# Substitutions in a minibinder against a plant CYTH domain protein

An arginine stands on a short helix of the target, offering a positive charge beside the nonpolar side chains of a phenylalanine and an alanine. The target is a CYTH domain-containing protein from flowering plants (Mesangiospermae), and the binder has 78 residues. All structures and outcomes here are model predictions, and experiments might show something different.

Target sequence: MEVEVKLRLQDASAYRQLTSILSPFHSKTLHQENLFFDTPTNTLSSQLSVLRLRFLNKDARCIVSLKSKPTLVDGVSRVAEDEEELDPCSARACVEDPARLGKIESRILKRVKEEFGVGEEVGFVCLGGFENKREVFNWKNLKLEVDETKYGFGICYELECESEDPDGVKKLLEEFLKENGIGYSYSKMTKFAVFRSGKLP

Starting binder: QRIFDFDYETKNPELKKLFDRLEKIAENIGPDSIDEAYDVLDEFLDNVLGDDDFGESSQKFFFFFFAVLDIIRAKAAQ

Structure prediction before any mutation:
């Protein structure tokens, strides 16, 4: 179970203010290409599940993720998540030809086939995806992730922090944002839901 | 179509209305269908999601909405 605080930043100005204030704590920048897959009949979505390939810094790394049954309540996200690194060249080939997802060696893809009854004959299709620039900061013993997400229909900004104490971290982050006059609200949709809706929240 | 076999049971009467509207749109696709579907999405975002829960019911709505969009887009491609 992944648990994180997830706050939507009001606009580009709020994003710039936040990243400027956090700049002394900057750890790294991740350029993510997120691509999503399902069957033509939406087998995974019908079971409240999402299959994603994420390429980091072009094709330097690739991570396959299976996420299930997410909830967002008062700025706290909870989701069952399983992840595995894949060879980036093999993963890119799956983007070009999604049928390959049924054939490559992968613990997660084996789970998907077994748990959802998806095989080589049913096949996968690429749903498309979005790009995300993730700035990572080490602040007050927290790993903060500040996202600039570019969809085909606009740009969103979020602050995320995974924690075993989400309520305590949420309080700390809300106080920090308010003290610095940074506009925010509780995120109400997953990035996948925003992407599929075709509309900014 | 197969979308009408989807079980979208809900106790929320506002969400029930939105499911019914999406079903009607999928049954009678025309030039205004994409705009009509987005009107339903706007109403969901304003009136249902505003109660701060993104859980099973919200995910069922999005699945149904995505399925309707897929049908509309497939029809337009013909």
């Amino acid at each position: 179970m992944e648990v994180e605080v997830k706050l939507r930043l009001q606009d580009a100005s709020a994003y710039r203010q936040l990243t400027s204030i956090l700049s002394p704590f900057h750890s790294k920048t991740l350029h993510q290409e997120n691509l999503f897959f399902d069957t033509p009949t939406n087998t995974l979505s019908s079971q409240l599940s999402v299959l994603r390939l994420r390429f980091l810094n072009k094709d330097a790394r690739c991570i396959v993720s299976l996420k299930s049954k997410p909830t967002l309540v008062d700025g706290v996200s909870r989701v069952a998540e399983d992840e595995e690194e894949l060879d980036p060249c093999s993963a890119r080939a799956c983007v070009e030809d999604p049928a390959r997802l049924g054939k490559i060696e992968s613990r997660i893809l084996k789970r998907v086939k077994e748990e959802f009854g998806v095989g080589e004959e049913v096949g996968f299709v690429c749903l498309g995806g979005f790009e995300n620039k993730r700035e990572v900061f080490n602040w007050k013993n927290l790993k903060l992730e500040v996202d600039e997400t570019k969809y085909g229909f606009g740009i969103c900004y979020e602050l995320e922090c995974e924690s075993e104490d989400p309520d305590g971290v949420k309080k700390l982050l809300e106080e920090f944002l308010k003290e610095n006059g940074i506009g925010y609200s509780y995120s109400k949709m997953t990035k996948f839901a925003v992407f599929r809706s075709g509309k900014l929240p | 179509q197969r979308i009408f076999d989807f079980d979208y049971e809900t106790k929320n009467p506002e969400l029930k209305k939105l499911f019914d509207r999406l079903e009607k749109i999928a049954e009678n696709i025309g030039p205004d269908s994409i705009d009509e579907a987005y009107d339903v999405l706007d109403e969901f975002l304003d009136n249902v999601l505003g109660d701060d829960d993104f859980g099973e019911s919200s995910q069922k709505f999005f699945f149904f909405f995505f399925a309707v969009l897929d049908i509309i887009r497939a029809k337009a491609a013909q």

That arginine is the target's R196, which starts out in a salt bridge with binder D70. The binder's third helix supplies most of the interface, while its second reaches target S197 and K199. Each design is compared with the incumbent, the best design so far.

## F to Y at position 62

Q: What does F to Y at position 62, in the binder's third helix, do?

A: Predicted binding is stronger, and this design becomes the incumbent. The ring still rests against target M189, and the added hydroxyl allows a hydrogen bond to the target's K188 backbone. That bond plausibly helps, though contacts shift elsewhere too: binder F6, K60 and F63 gain some, while Q59 loses its hydrogen bond to target P70.

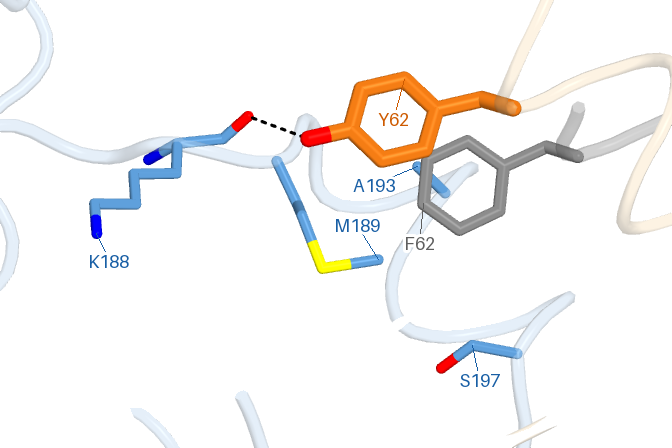
F to Y at position 62 near K188, M189, A193 and S197, with the old side chain gray, the new one orange and target residues blue. Here and below, any dashes link polar atoms that lie close in one sampled model; the text goes by what most predictions agree on, which may be fewer bonds.

## Y to S at position 38

Q: How does Y to S at position 38, in the second helix, fare?

A: It brings a large predicted loss and is dropped. Tyrosine hydrogen-bonds to the target's S197 backbone and lies along K199. Serine manages a hydrogen bond to K199, but apparently that cannot replace the ring's reach and surface.

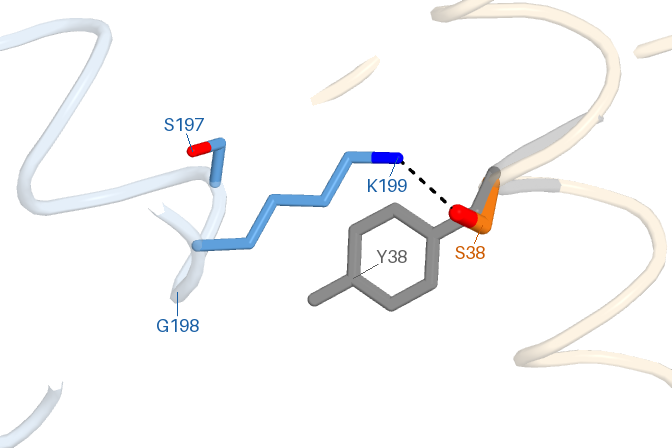
Y to S at position 38, with target S197, G198 and K199.

## A to I at position 67

Q: What follows from A to I at position 67, in the third helix?

A: The design is more likely to bind, by the model, and takes over as incumbent. Alanine has no lasting contact, whereas isoleucine reaches target N42 and S45. Filling that space seems to outweigh the contacts binder L45 loses with target K188 and M189.

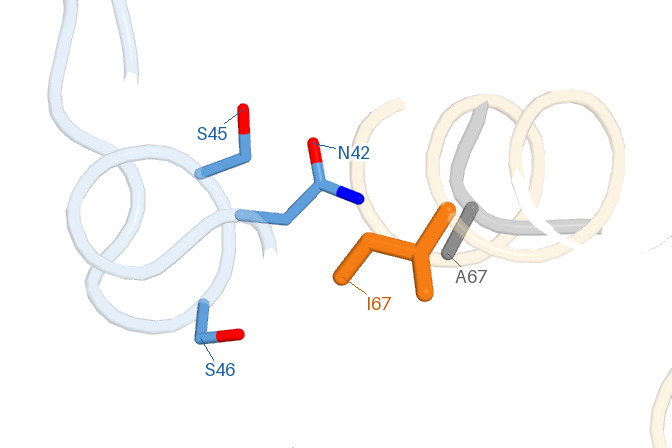
A to I at position 67, with target N42, S45 and S46.

## F to G at position 4

Q: Does F to G at position 4, in a binder loop, matter?

A: Predicted binding is about the same, so the incumbent stays. Neither residue keeps contact with the target, which probably explains why the ring is dispensable.

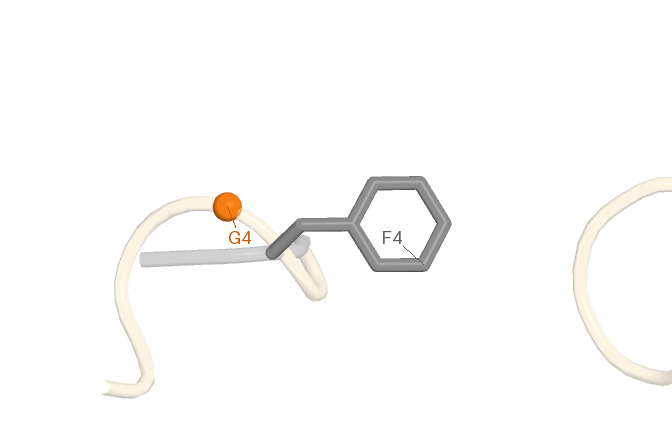
F to G at position 4, with no target residue near enough to draw.

## L to F at position 41

Q: What comes of L to F at position 41, in the second helix?

A: This is a predicted gain, and the new incumbent carries F41 with Y62 and I67. Leucine only grazes target S197 and K199, while phenylalanine settles against both and against M189. The broad ring likely spans this patch better.

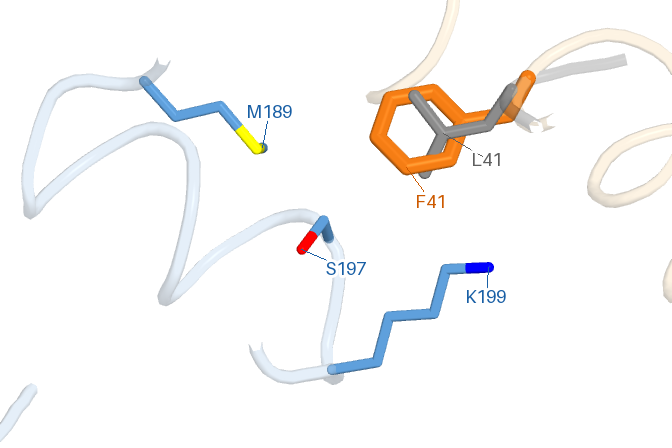
L to F at position 41, with target M189, S197 and K199.

## K to L at position 60

Q: How does the model judge K to L at position 60, in the third helix?

A: Predicted binding is weaker, and lysine stays. Both side chains lean on target L48, so the contacts do not explain the difference. Matching one leucine with another is no guarantee of a predicted gain.

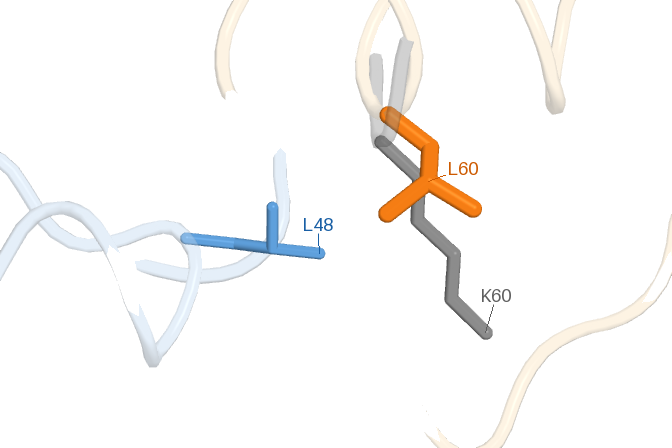
K to L at position 60, with target L48.

## G to D at position 50

Q: What is the effect of G to D at position 50, in a binder loop?

A: The prediction hardly moves, and glycine is retained. Aspartate forms a salt bridge with target K188 where glycine has no stable contact. Such a pair may earn little because both charges must give up favorable contact with water.

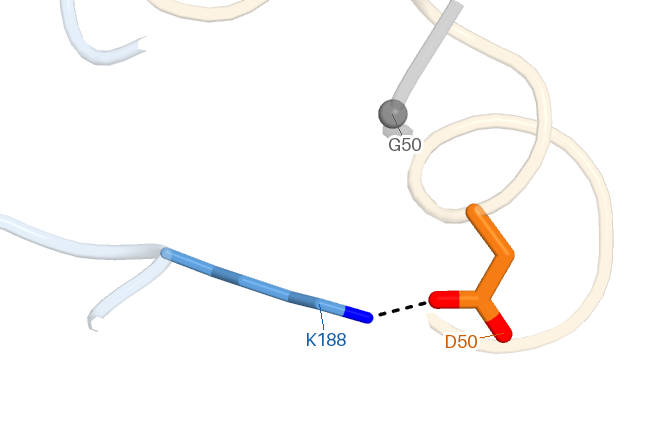
G to D at position 50, with target K188.

## L to I at position 49

Q: And L to I at position 49, in the same loop?

A: There is no clear predicted change, so the incumbent holds. Both isomers touch target K188, suggesting that the position of the branch matters little here.

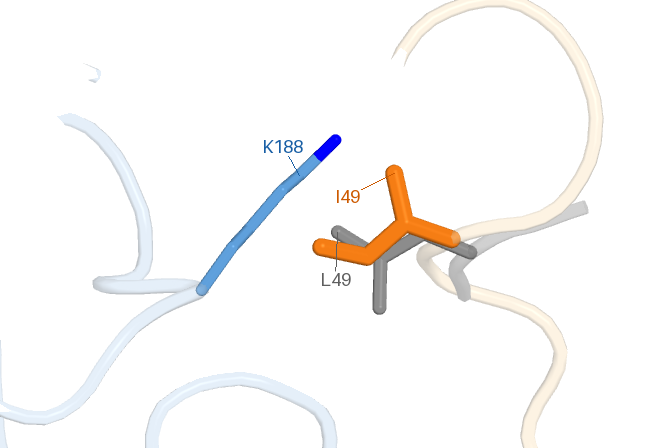
L to I at position 49, with target K188.

## F to V at position 66

Q: What happens with F to V at position 66, in the third helix?

A: The design is far less likely to bind, by the model, and is set aside. Phenylalanine lies across target F192, A193, R196 and S197, while valine reaches only R196. The binder shifts, gaining contacts at target L72 and V73 as its F6 leaves target S46 and L48. The ring appears to anchor the whole arrangement.

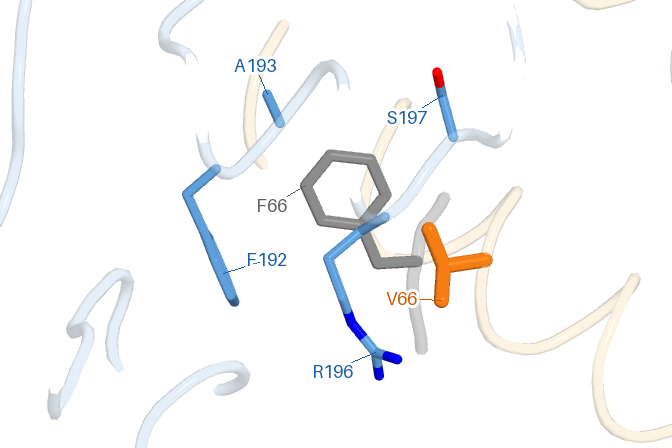
F to V at position 66, with target F192, A193, R196 and S197.

## E to D at position 56

Q: Does E to D at position 56, early in the third helix, alter anything?

A: Predicted binding stays level, and glutamate remains. It just brushes target T71, and aspartate brushes P70 and T71. With such faint contact, shortening the side chain presumably costs little.

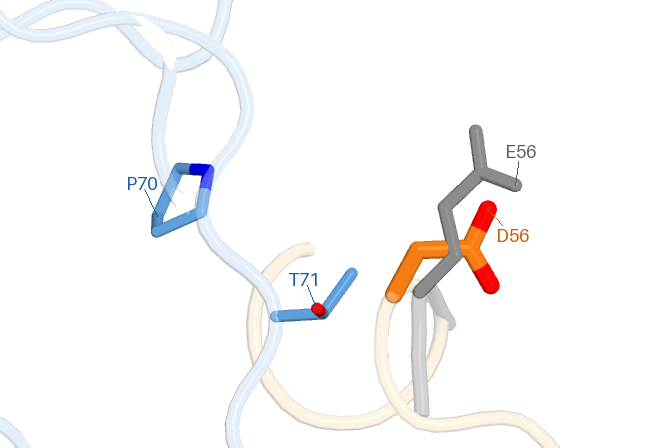
E to D at position 56, with target P70 and T71.

## E to K at position 36

Q: What about E to K at position 36, a charge reversal in the second helix?

A: The model sees little difference, leaving the incumbent in place. Neither side chain engages the target consistently, so the charge probably has no partner there to attract or repel.

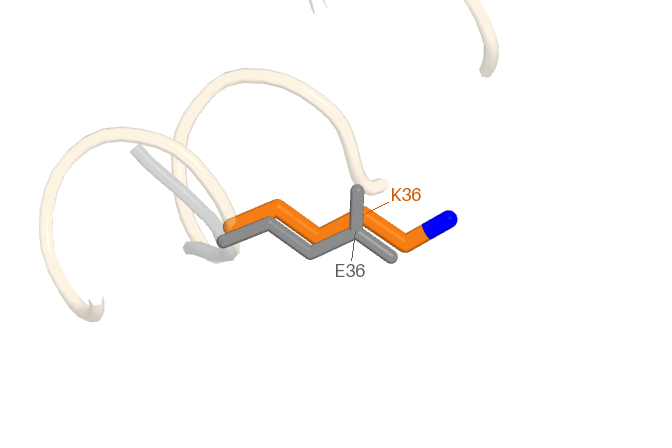
E to K at position 36, with no target residue near enough to draw.

## F to M at position 41

Q: Where does F to M at position 41 lead?

A: It gives a predicted loss and is not kept. The ring's contacts with target M189, S197 and K199 vanish, although binder F65 now meets S197. Methionine is hydrophobic but flexible, and may lack the flat shape this patch suits.

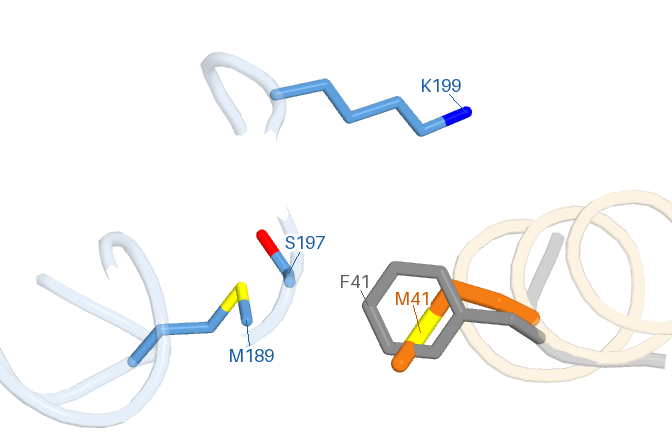
F to M at position 41, with target M189, S197 and K199.

## F to I at position 6

Q: How does F to I at position 6, in a binder loop, turn out?

A: The design is about as likely to bind, by the model, and F6 stays. Isoleucine keeps target S46 but lets go of L48, and binder F63 loses target P70. These particular contacts seem to carry little weight.

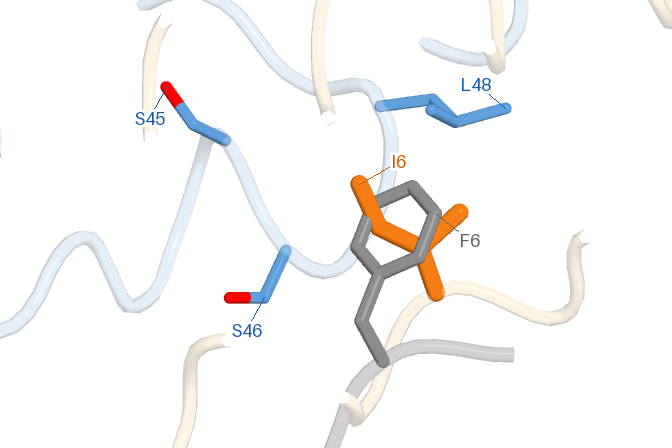
F to I at position 6, with target S45, S46 and L48.

## F to E at position 41

Q: What does F to E at position 41 bring?

A: Predicted binding is much weaker, so the incumbent stands. Glutamate trades the ring's contacts with target M189, S197 and K199 for a salt bridge to K199, and binder Y62 loses its hydrogen bond to target K188. A charge seems a poor replacement for nonpolar cover here.

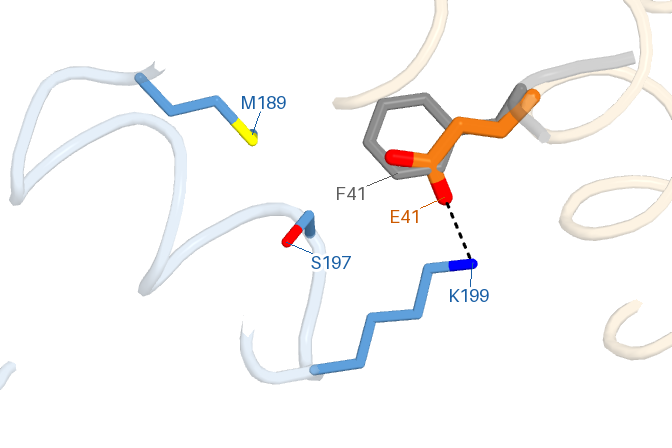
F to E at position 41, with target M189, S197 and K199.

## F to T at position 63

Q: What results from F to T at position 63, in the third helix?

A: A large predicted loss rules it out. Phenylalanine nestles among target S45, L48, V50, P70 and F192, and threonine keeps only S45. Binder F41, F66 and I67 also lose contacts, suggesting that a small polar residue leaves this mostly hydrophobic pocket unfilled and loosens the surrounding interface.

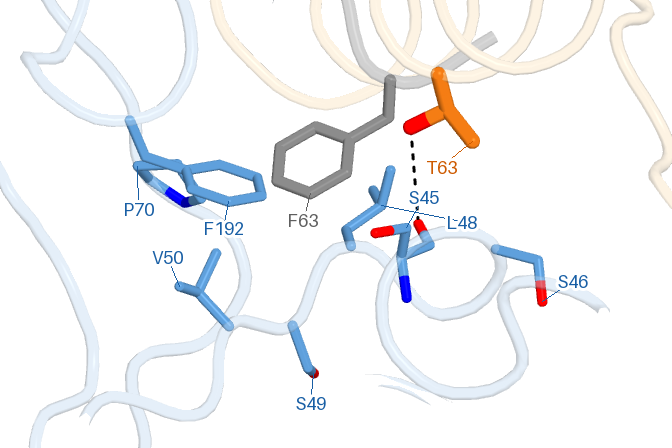
F to T at position 63, with target S45, S46, L48, S49, V50, P70 and F192.

## F to M at position 63

Q: How does F to M at position 63 compare with the incumbent?

A: It is less likely to bind, by the model, and phenylalanine stays. Methionine holds target S45, L48 and F192 but misses V50 and P70. The loss is milder than with threonine, consistent with a pocket that rewards fuller nonpolar filling.

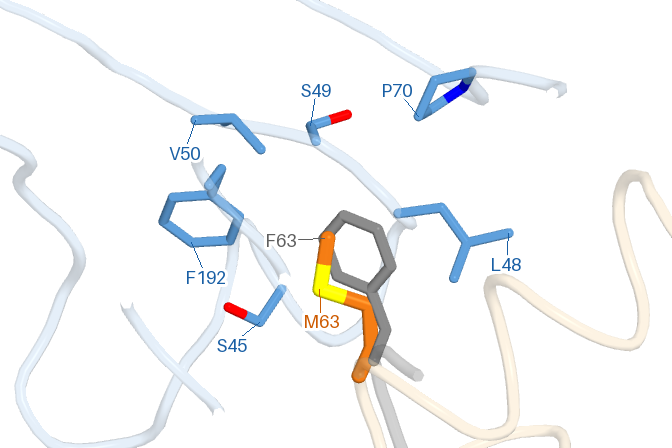
F to M at position 63, with target S45, L48, S49, V50, P70 and F192.

## F to Y at position 41

Q: What does the model make of F to Y at position 41?

A: Predicted binding is essentially unchanged, and F41 is retained. Tyrosine keeps target S197 but not M189 or K199, so contacts alone do not explain the tie. Since leucine, methionine and glutamate all trail phenylalanine, an aromatic ring seems to be what counts.

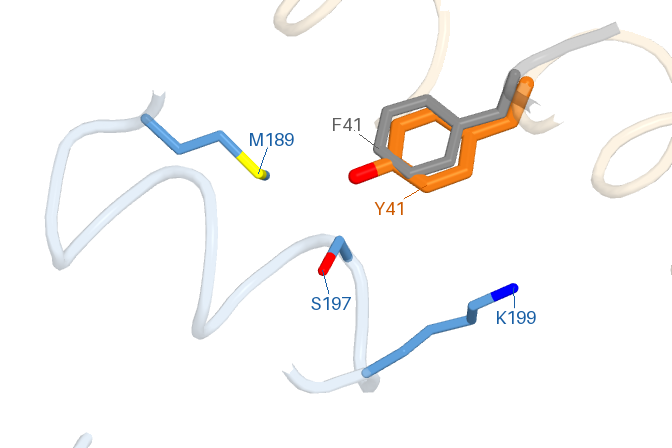
F to Y at position 41, with target M189, S197 and K199.

## What this target wants from a binder

The best design combines F to Y at position 62, A to I at position 67 and L to F at position 41. It is far more likely to bind than the start, by the model, and its interface is confidently predicted.

Final binder: QRIFDFDYETKNPELKKLFDRLEKIAENIGPDSIDEAYDVFDEFLDNVLGDDDFGESSQKFYFFFFIVLDIIRAKAAQ

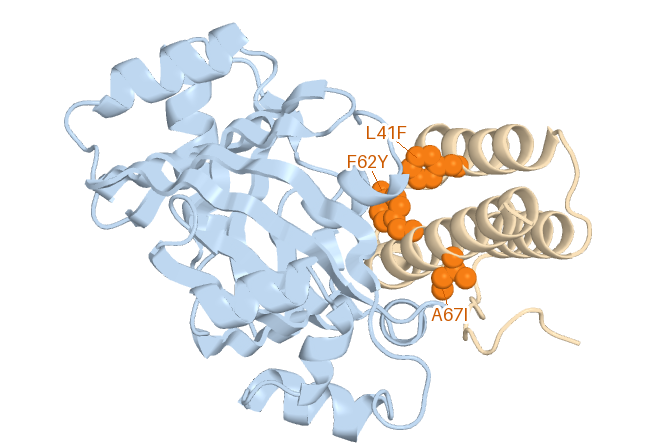
The final complex, with the target pale blue, the binder pale orange and the side chains that differ from the start as orange spheres.

The predictions favor large aromatic side chains at the core: binder F63 in the pocket around target L48, V50 and F192, F66 across the helix bearing R196, and phenylalanine or tyrosine at position 41 beside target S197. They also favor tyrosines at positions 38 and 62 that hydrogen-bond to the target backbone, isoleucine over alanine at 67, and lysine over leucine at 60. Binder D42 and D70 form salt bridges with target K199 and R196, though neither is tested by substitution.

Binder positions 4, 6, 36, 49, 50 and 56 tolerate the substitutions tried. The predictions argue against shrinking the rings at 38, 63 or 66, using methionine at 41 or 63, and trading the ring at 41 for a salt bridge.